User: The target is the ChsH2 C-terminal OB-fold domain-containing protein from Bacillales.

Target sequence: MALRMTVYQCDECGLRQLIPQGYCSKCRSANSYRPIDLEITGTVFSFTRVHVCEERFNSEAPYLLAIIECEDGLRLMGRVQQPVEHLSIGSCVKLAEFREGTPIFRAMSCL

Starting nanobody, numbered sequentially along the chain: QVQLQESGGGLVQPGGSLRLSCAASGTISSLSFMGWYRQAPGKERELVASIFLVGYTYYAESVEGRFTISRDNVKNTLYLQMNSLKPEDTAMYYCRDEFTGSWGQGTQVTVSS

Folding the sequences together gives this model.
């Protein structure tokens, strides 16, 4: 099951950003971003293990907070929830669900 | 790192409205998932609303339909529009960067006649 999200793509150079800031950070075009809906998939670029440090996450600790590398220059931070021994840098992940507003990434097969 | 500053709190009568603001500065990746929390005297801090990216929002049941979270992407400012305020909404309100865990200083909202 694939969850789609809105991101923004520059009409001039194709750079994708999660939150447009009025100018494209690559080509500096003003107001050139267009919303697109897509499934968010990518690979773990880096991560850290988060121990119990937040009350609303206490029952799900430990978990991984990762920087996820997606296509076309898109990077985002996300929580990855899976068995600890099954994830490493380079693992393929997808945005799988929102849990009480929290975006949750899970492992997927690389293609 | 993200630095957060709330404003817009105050004293208001029941049924009134306030708009809270949270000015954010920092790295772009730290602003993708933001939330508003509140803490009443003697109670635990609780999530009121959150926003992921531009339009993926979540609301606590006690405020749904009355509160609206939004973001000005150009100003890097998070808002909480609070309508139909009740005495039970009296609390210190905080904004939070949900990925980094950074908190703002808080702004007091008091609803009383």
């Amino acid at each position: 099951m694939a969850l789609r999200m809105t991101v923004y793509q520059c009409d001039e150079c194709g750079l994708r950003q999660l939150i447009p800031q009025g100018y494209c950070s690559k080509c500096r075009s003003a107001n050139s971003y267009r919303p697109i809906d897509l499934e968010i998939t990518g690979t773990v670029f880096s991560f850290t293990r988060v121990h119990v440090c937040e009350e609303r996450f206490n029952s799900e600790a430990p978990y991984l907070l990762a920087i996820i590398e997606c296509e076309d220059g898109l990077r985002l931070m996300g929580r990855v929830q899976q068995p600890v021994e099954h994830l490493s840098i380079g693992s393929c992940v997808k945005l799988a669900e929102f849990r009480e507003g929290t975006p949750i990434f899970r492992a997927m097969s690389c293609l | 790192q993200v630095q957060l500053q709330e404003s817009g709190g105050g004293l208001v009568q029941p049924g009134g409205s306030l708009r809270l603001s949270c000015a954010a500065s920092g790295t772009i990746s730290s602003l993708s998932f933001m939330g508003w929390y509140r803490q009443a005297p003697g109670k635990e801090r609780e999530l009121v609303a959150s926003i992921f990216l531009v339009g993926y929002t979540y609301y606590a049941e006690s405020v749904e339909g009355r509160f609206t979270i939004s973001r000005d992407n150009v100003k890097n400012t998070l808002y909480l529009q609070m309508n139909s305020l009740k005495p039970e909404d009296t609390a210190m309100y905080y904004c939070r960067d949900e990925f980094t865990g950074s908190w703002g200083q808080g702004t007091q909202v008091t609803v009383s006649s």

The structures are computed rather than measured, so every effect on binding is a prediction too.

The first step is Arg96Ala in CDR3, where the binder's arginine forms a salt bridge with target Glu54. Does predicted binding improve over the start?

Model: Yes, it improves, and Arg96Ala becomes the running best. Ala96 makes no lasting contact, but binder Leu53 now rests against target Ile19. The salt bridge may be worth less than the freedom to settle differently without the long side chain.

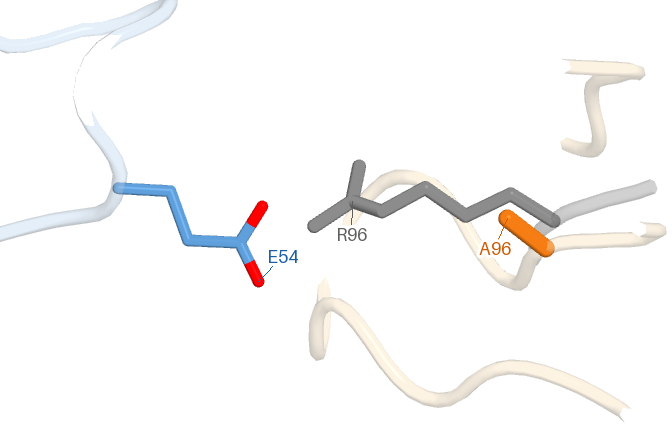
Arg96Ala beside target Glu54, with the old side chain gray, the new one orange and target residues blue. In every panel, a dashed line is a polar contact in that particular model; only those that persist from model to model count as bonds in the text.

User: Say we put Ser50Arg into CDR2, where the serine only grazes target Gly101. Gain, loss or no real change?

Model: A large predicted loss, so Ser50 stays. The variant has no reliable placement on the target. Arginine may be too bulky for the way this binder currently sits.

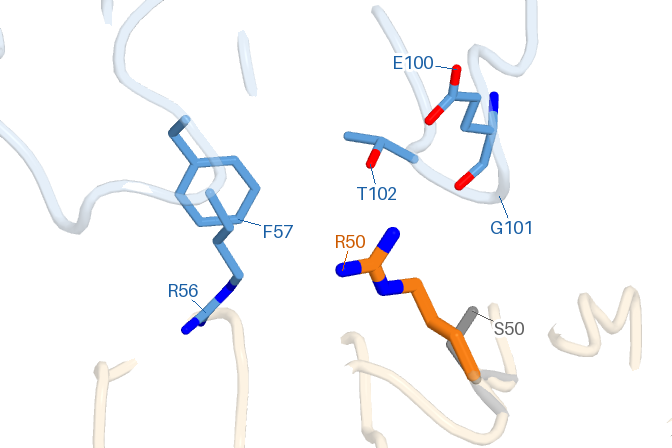
Ser50Arg overlaid on the earlier pose, near target Glu100, Gly101 and Thr102.

User: CDR2's Leu53 lies against target Met5 and Ile19. Would Leu53Gly be a gain or a loss?

Model: A large loss in the prediction, and it is dropped. The new contacts are uncertain. Glycine removes a hydrophobic side chain and loosens the loop, apparently with nothing here to compensate.

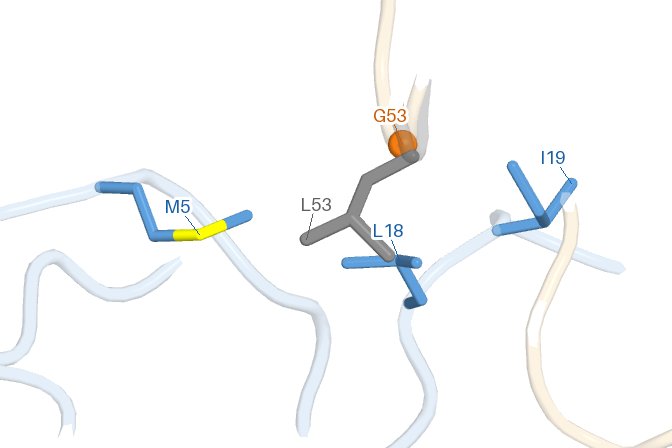
Leu53Gly beside target Met5, Leu18 and Ile19.

User: CDR2's Tyr58 covers the target loop at Glu100 and Gly101. Does Tyr58Gln hurt binding?

Model: Yes, it is predicted to hurt badly, leaving no convincing complex, so Tyr58 stays. A flat ring can lie on the backbone exposed at a glycine, and flexible glutamine probably cannot replace that surface.

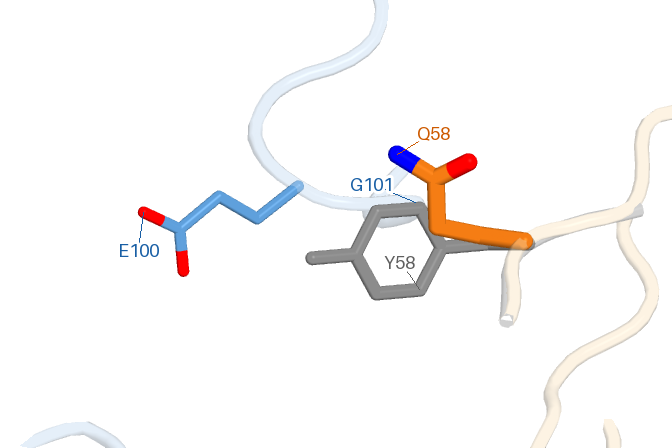
Tyr58Gln overlaid on the earlier pose, near target Glu100 and Gly101.

User: In the binder, CDR1's Ser29 has no stable contact, Ser50 grazes target Gly101, and CDR2's Phe52 sits among target Met5, Phe98 and Pro103. What is the expected affinity change for Ser29Phe/Ser50Arg/Phe52Tyr?

Model: A large expected decrease, and the running best stands. No dependable structure emerges. Enlarging three side chains without shrinking any may crowd the interface.

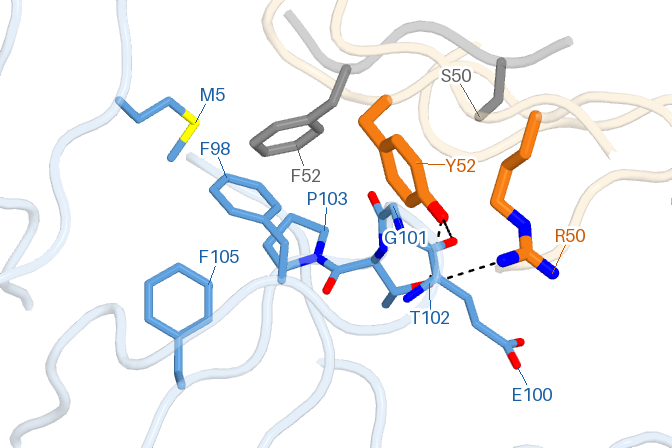
Phe52Tyr and Ser50Arg near target Met5, Phe98, Glu100 and Pro103.

User: CDR1's Phe33 lies along target Gly101, Thr102 and Pro103, binder Tyr58 covers target Glu100 and Gly101, and CDR3's Phe99 meets target Met77. Does Phe33Thr/Tyr58Ala/Phe99Leu improve on the running best?

Model: No, predicted binding declines sharply, and the set is discarded. Its placement is unresolved. Removing three rings plausibly costs too much packing surface, though their shares cannot be separated.

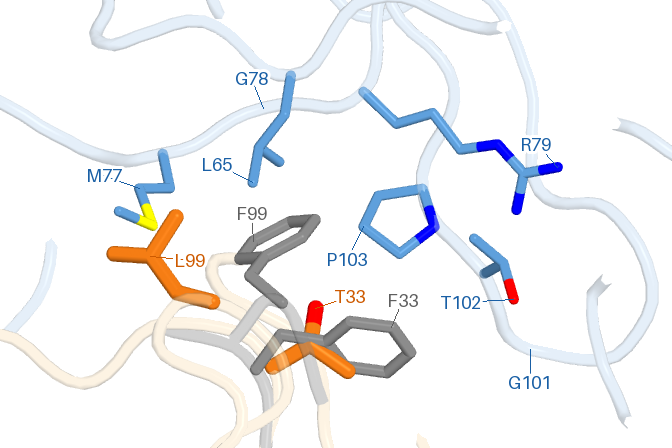
Phe99Leu and Phe33Thr overlaid on the earlier pose, near target Met77, Thr102 and Pro103.

User: Say we make Phe52Thr/Leu53Tyr/Glu98Tyr. Binder Phe52 touches target Met5, Phe98 and Pro103, binder Leu53 touches target Met5 and Ile19, and CDR3's Glu98 has no regular partner. Gain, loss or no real change?

Model: A large computed loss, so none is kept. There is no trustworthy complex to inspect, but small, polar threonine seems a poor match for the hydrophobic patch under binder position 52.

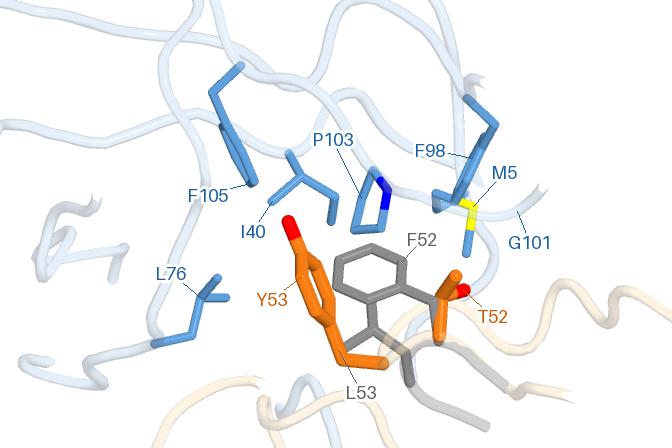
Leu53Tyr and Phe52Thr overlaid on the earlier pose, near target Met5, Phe98 and Pro103.

User: Binder Ser29 has no stable contact, binder Ser50 grazes target Gly101, and binder Leu53 meets target Met5 and Ile19. Would Ser29Phe/Ser50Arg/Leu53Gly be a gain or a loss?

Model: A large predicted gain, and all three join Ala96 in the running best. The binder shifts, setting its Phe29 against target Ile67, Arg75, Leu76 and Met77. Its Arg50 lies over target Gly101 and hydrogen-bonds to target Thr102 and the Glu100 backbone, while its Gly53 skims target Leu18 and Ile19. Binder Ile28 also picks up target Ile19 and Gln21, and binder Phe52 reaches target Leu18.

Ser50Arg and Leu53Gly each fare badly alone, so their effects depend on context. Removing the leucine may permit a position from which both larger side chains find partners.

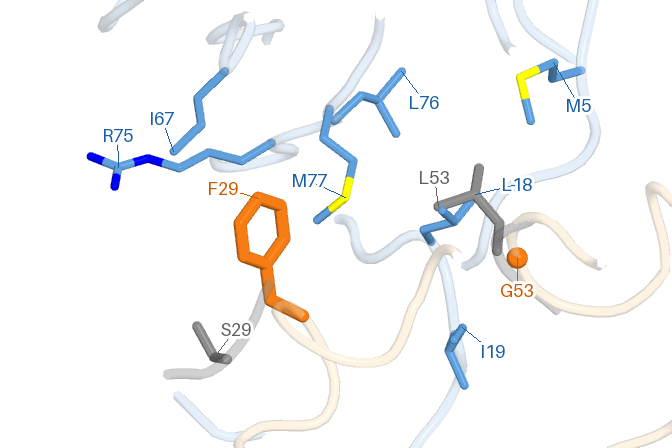
Ser29Phe and Leu53Gly near target Leu18, Ile19, Ile67 and Met77.

User: CDR1's Ser32 skims target Leu18 and Ile19, binder Tyr58 covers target Glu100 and Gly101, and CDR3's Asp97 hydrogen-bonds through its backbone to target Arg56. Does Ser32Val/Tyr58Phe/Asp97Asn hurt binding?

Model: Yes, modelled binding suffers greatly, and the set is dropped. Val32 only brushes target Ile19, Phe58 keeps just target Glu100, and Asn97 loses the hydrogen bond. The binder moves, pulling its Ile28 off target Ile19 and its Phe29 off target Arg75 and Leu76. That displacement may explain the loss, but no single mutation can be blamed.

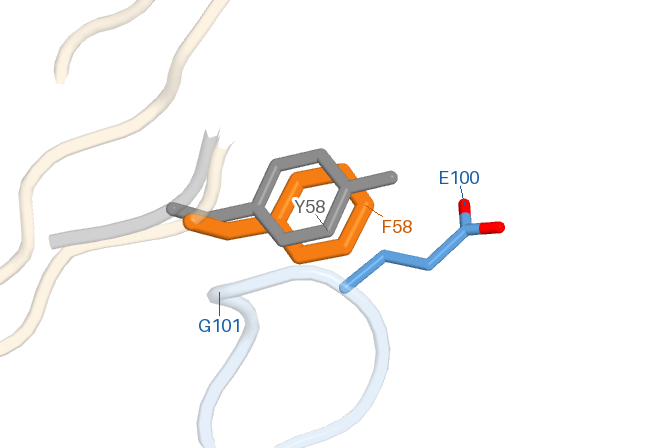
Tyr58Phe beside target Glu100 and Gly101.

User: Next is Arg50Glu/Tyr56Phe/Tyr58Gly/Gly101Glu. Binder Arg50 and Tyr58 hold the target's Glu100 loop, and CDR2's Tyr56 touches target Met5 and Phe98 and hydrogen-bonds to the target's Thr6 backbone. The binder's own Gly101, in CDR3, bonds through its backbone to target Arg56. What affinity change is expected?

Model: A steep predicted decrease, so nothing carries forward. The binding geometry is unclear. Likely costs include lost hydrogen bonds, a missing ring and a negative charge near target Glu100.

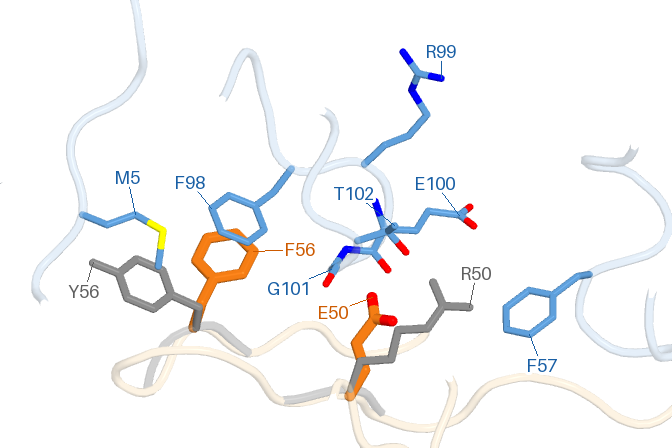
Tyr56Phe and Arg50Glu overlaid on the earlier pose, near target Met5, Phe98 and Glu100.

User: Binder Phe33 and Arg50 engage the target from Glu100 to Pro103, CDR2's Val54 touches target Tyr8 and Ile19, and CDR3's Thr100 has no consistent partner. Does Phe33Thr/Arg50Ser/Val54Met/Thr100Arg bind better than the running best?

Model: No, computed binding falls a long way, and the running best holds. The variant finds no clear position. Shorter side chains at 33 and 50 probably weaken the grip on the same target stretch.

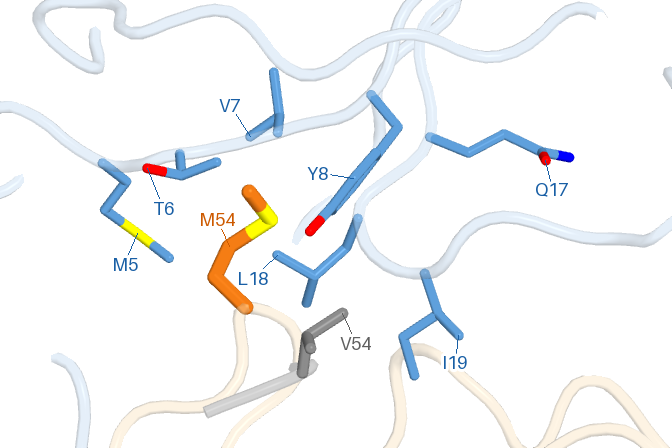
Val54Met overlaid on the earlier pose, near target Tyr8 and Ile19.

User: Say we introduce Ser32Arg alone, where the serine lightly touches target Leu18 and Ile19. Gain, loss or no real change?

Model: A large predicted loss, so Ser32 stays. Contacts cannot be assigned reliably, but a long, charged side chain probably fits poorly beside those hydrophobic residues.

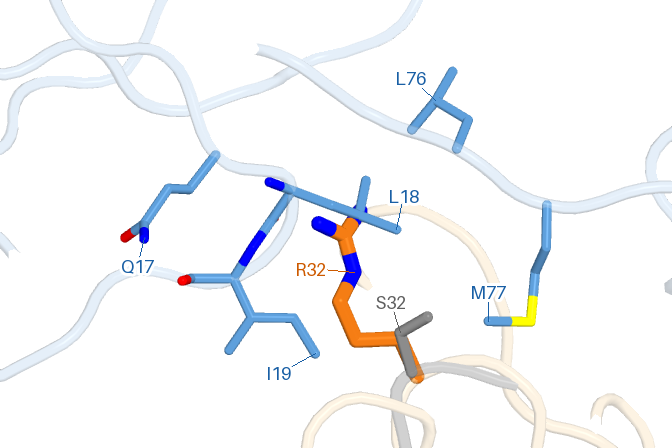
Ser32Arg overlaid on the earlier pose, near target Leu18, Ile19 and Leu76.

User: Binder Ser32 borders target Leu18 and Ile19, binder Tyr58 covers target Glu100 and Gly101, and binder Thr100 lacks a steady partner. Would Ser32Met/Tyr58Arg/Thr100Gln be a gain or a loss?

Model: A heavy loss in the prediction, and it is set aside. No credible arrangement emerges. Added bulk at 32 and a lost ring at 58 both echo unfavorable single mutations, so either could contribute.

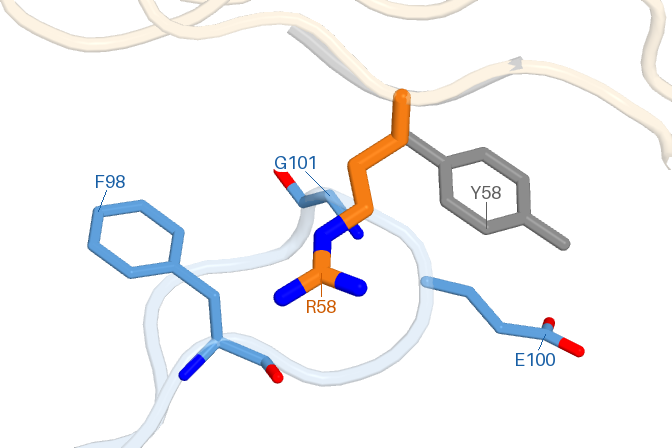
Tyr58Arg overlaid on the earlier pose, near target Phe98, Glu100 and Gly101.

User: CDR1's Ile28 touches target Ile19 and Gln21, binder Phe52 and Tyr56 share target Met5 and Phe98, and binder Gly101 bonds to target Arg56. Does Ile28Val/Phe52Leu/Tyr56Ala/Gly101Ser hurt binding?

Model: Yes, it is expected to hurt severely and is not kept. The complex is poorly defined. Stripping two rings from one hydrophobic patch, along with the hydrogen bond to target Thr6, is a plausible cause.

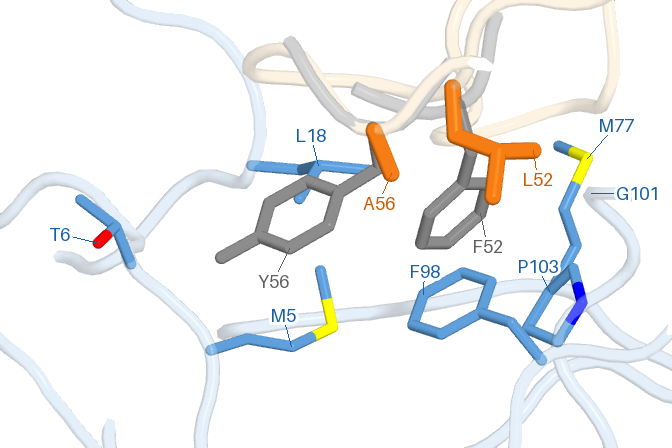
Phe52Leu and Tyr56Ala overlaid on the earlier pose, near target Met5, Thr6 and Phe98.

User: Binder Ile28, Phe52 and Tyr56 have those same contacts, and binder Asp97 bonds through its backbone to target Arg56. What is the expected affinity change for Ile28Leu/Phe52His/Tyr56Gln/Asp97His?

Model: A large expected decrease, leaving the running best unchanged. The geometry is too uncertain to read, though histidine and glutamine may be too polar for target Met5 and Phe98.

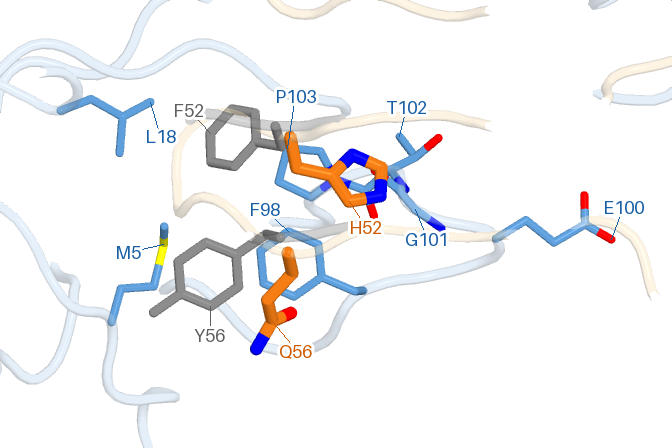
Phe52His and Tyr56Gln overlaid on the earlier pose, near target Met5, Leu18 and Phe98.

User: Binder Phe29 rests on target Ile67 and Arg75 through Met77, binder Phe33 on target Gly101 through Pro103, and binder Phe52 on target Met5, Leu18, Phe98 and Pro103. Does Phe29Tyr/Phe33Arg/Phe52Tyr improve on the running best?

Model: No, predicted binding drops sharply, and all three phenylalanines stay. The variant cannot be placed with confidence. Burying a charge at 33 or a hydroxyl at 29 could be costly, but this step isolates neither.

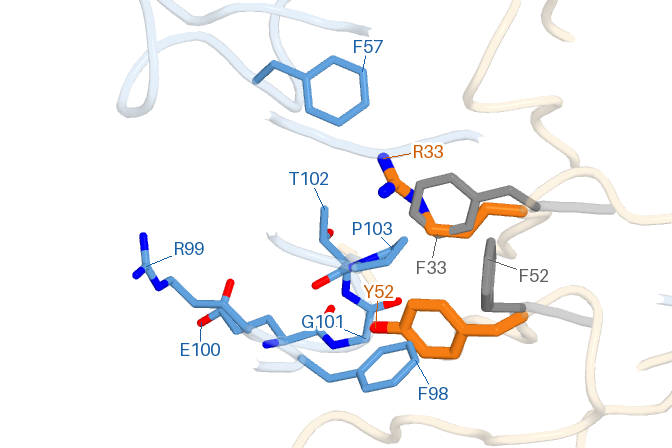
Phe52Tyr and Phe33Arg overlaid on the earlier pose, near target Phe98, Thr102 and Pro103.

User: Say we make Phe29Val/Arg50Ser/Ala96Arg. Binder Phe29 occupies the target's Ile67 patch, binder Arg50 bonds to target Glu100 and Thr102, and binder Ala96 just reaches target Arg56. Gain, loss or no real change?

Model: A predicted loss, so the running best remains. Arg96 regains its salt bridge with target Glu54, but Val29 has no lasting contact and Ser50 only grazes target Gly101. The binder shifts, bringing its framework Leu47 onto target Arg56, while its Ile28 packing and Gly101 hydrogen bond disappear. The salt bridge apparently cannot make up for these losses.

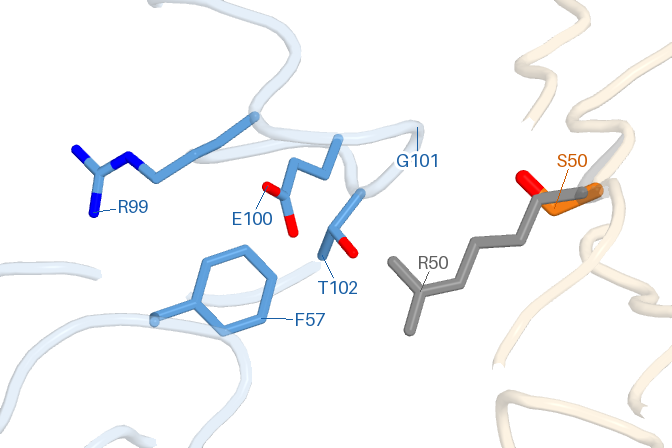
Arg50Ser near target Glu100, Gly101 and Thr102.

User: Binder Phe33 lies along target Gly101 through Pro103, binder Gly53 skims target Leu18 and Ile19, binder Val54 meets target Tyr8 and Ile19, and binder Thr100 has no stable contact. Would Phe33Tyr/Gly53Phe/Val54Ser/Thr100Ser be a gain or a loss?

Model: A large computed loss, and it is discarded. With no dependable structure the cause is open, but a ring at 53 may fill space that the shifted binder needs, and serine at 54 offers less hydrophobic surface.

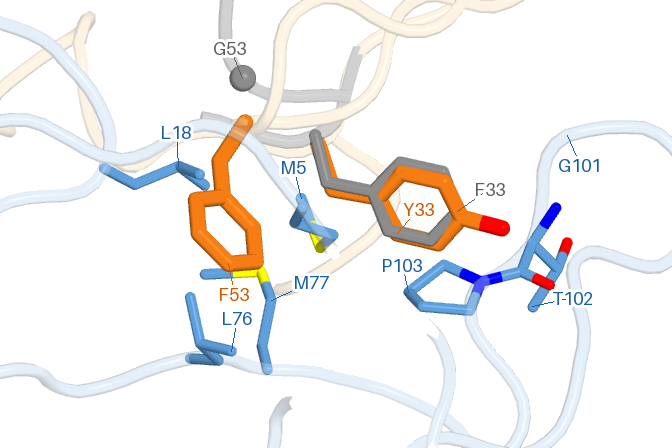
Phe33Tyr and Gly53Phe overlaid on the earlier pose, near target Met5, Leu18 and Pro103.

User: Binder Phe33 and Tyr58 line the target from Glu100 to Pro103, binder Phe52 sits among target Met5, Leu18, Phe98 and Pro103, and CDR2's Gly55 has no regular partner. Does Phe33Leu/Phe52Tyr/Gly55Asp/Tyr58Phe hurt binding?

Model: No, it is predicted to help, and it becomes the running best. Tyr52 keeps the ring's contacts and adds a hydrogen bond to the target's Met77 backbone. Leu33 retains target Thr102 and Pro103, Phe58 retains target Glu100 and Gly101, and Asp55 makes no steady contact. Binder Val54 leaves target Ile19, and binder Gly101 and Trp103 lose hydrogen bonds to target Arg56 and Glu54, respectively.

A new hydrogen bond amid preserved packing may outweigh those losses, though no mutation earns the credit alone. Phe52Tyr and Tyr58Phe also appear in rejected sets, so context seems to matter.

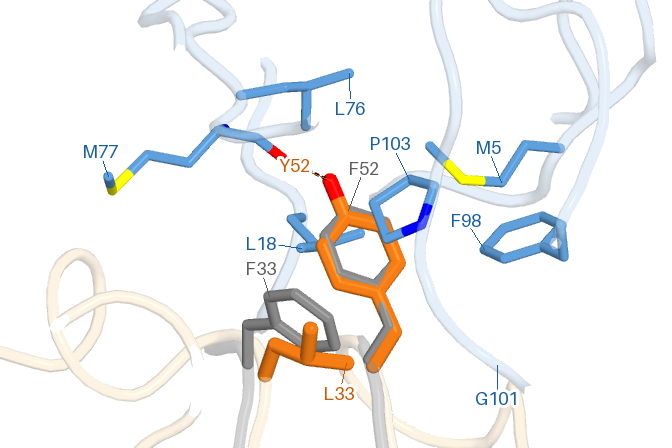
Phe52Tyr and Phe33Leu near target Met5, Met77, Phe98 and Pro103.

User: Which design is best overall?

Model: The one carrying Ser29Phe/Phe33Leu/Ser50Arg/Phe52Tyr/Leu53Gly/Gly55Asp/Tyr58Phe/Arg96Ala. It is predicted to bind far better than the start, with a confidently modelled interface.

Its sequence: QVQLQESGGGLVQPGGSLRLSCAASGTIFSLSLMGWYRQAPGKERELVARIYGVDYTFYAESVEGRFTISRDNVKNTLYLQMNSLKPEDTAMYYCADEFTGSWGQGTQVTVSS

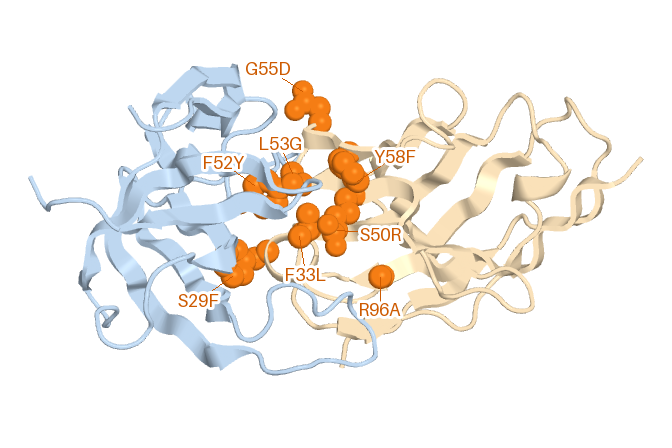
The whole final complex, with the target pale blue, the binder pale orange and side chains that differ from the start as orange spheres.

User: What does this target want from a binder?

Model: The predictions favor broad hydrophobic packing, supported by hydrogen bonds to the target's backbone. Binder Tyr52 and Tyr56 cover target Met5 and Phe98 while bonding to target Met77 and Thr6, respectively. Binder Phe29 and Phe99 extend the aromatic surface around target Met77. The target's Glu100 to Pro103 stretch suits arginine at binder position 50, a ring at 58, and leucine or phenylalanine at 33. Binder Ile28 and framework Asn73 add packing on target Ile19, as binder Val54 does on target Tyr8.

The predictions also favor small residues at binder positions 32 and 96, and introducing Phe29, Arg50 and Gly53 together. They argue against making Ser50Arg or Leu53Gly alone, placing arginine at 32, trading the rings at 52, 56 and 58 for small or strongly polar side chains, and sacrificing packing for a salt bridge with target Glu54.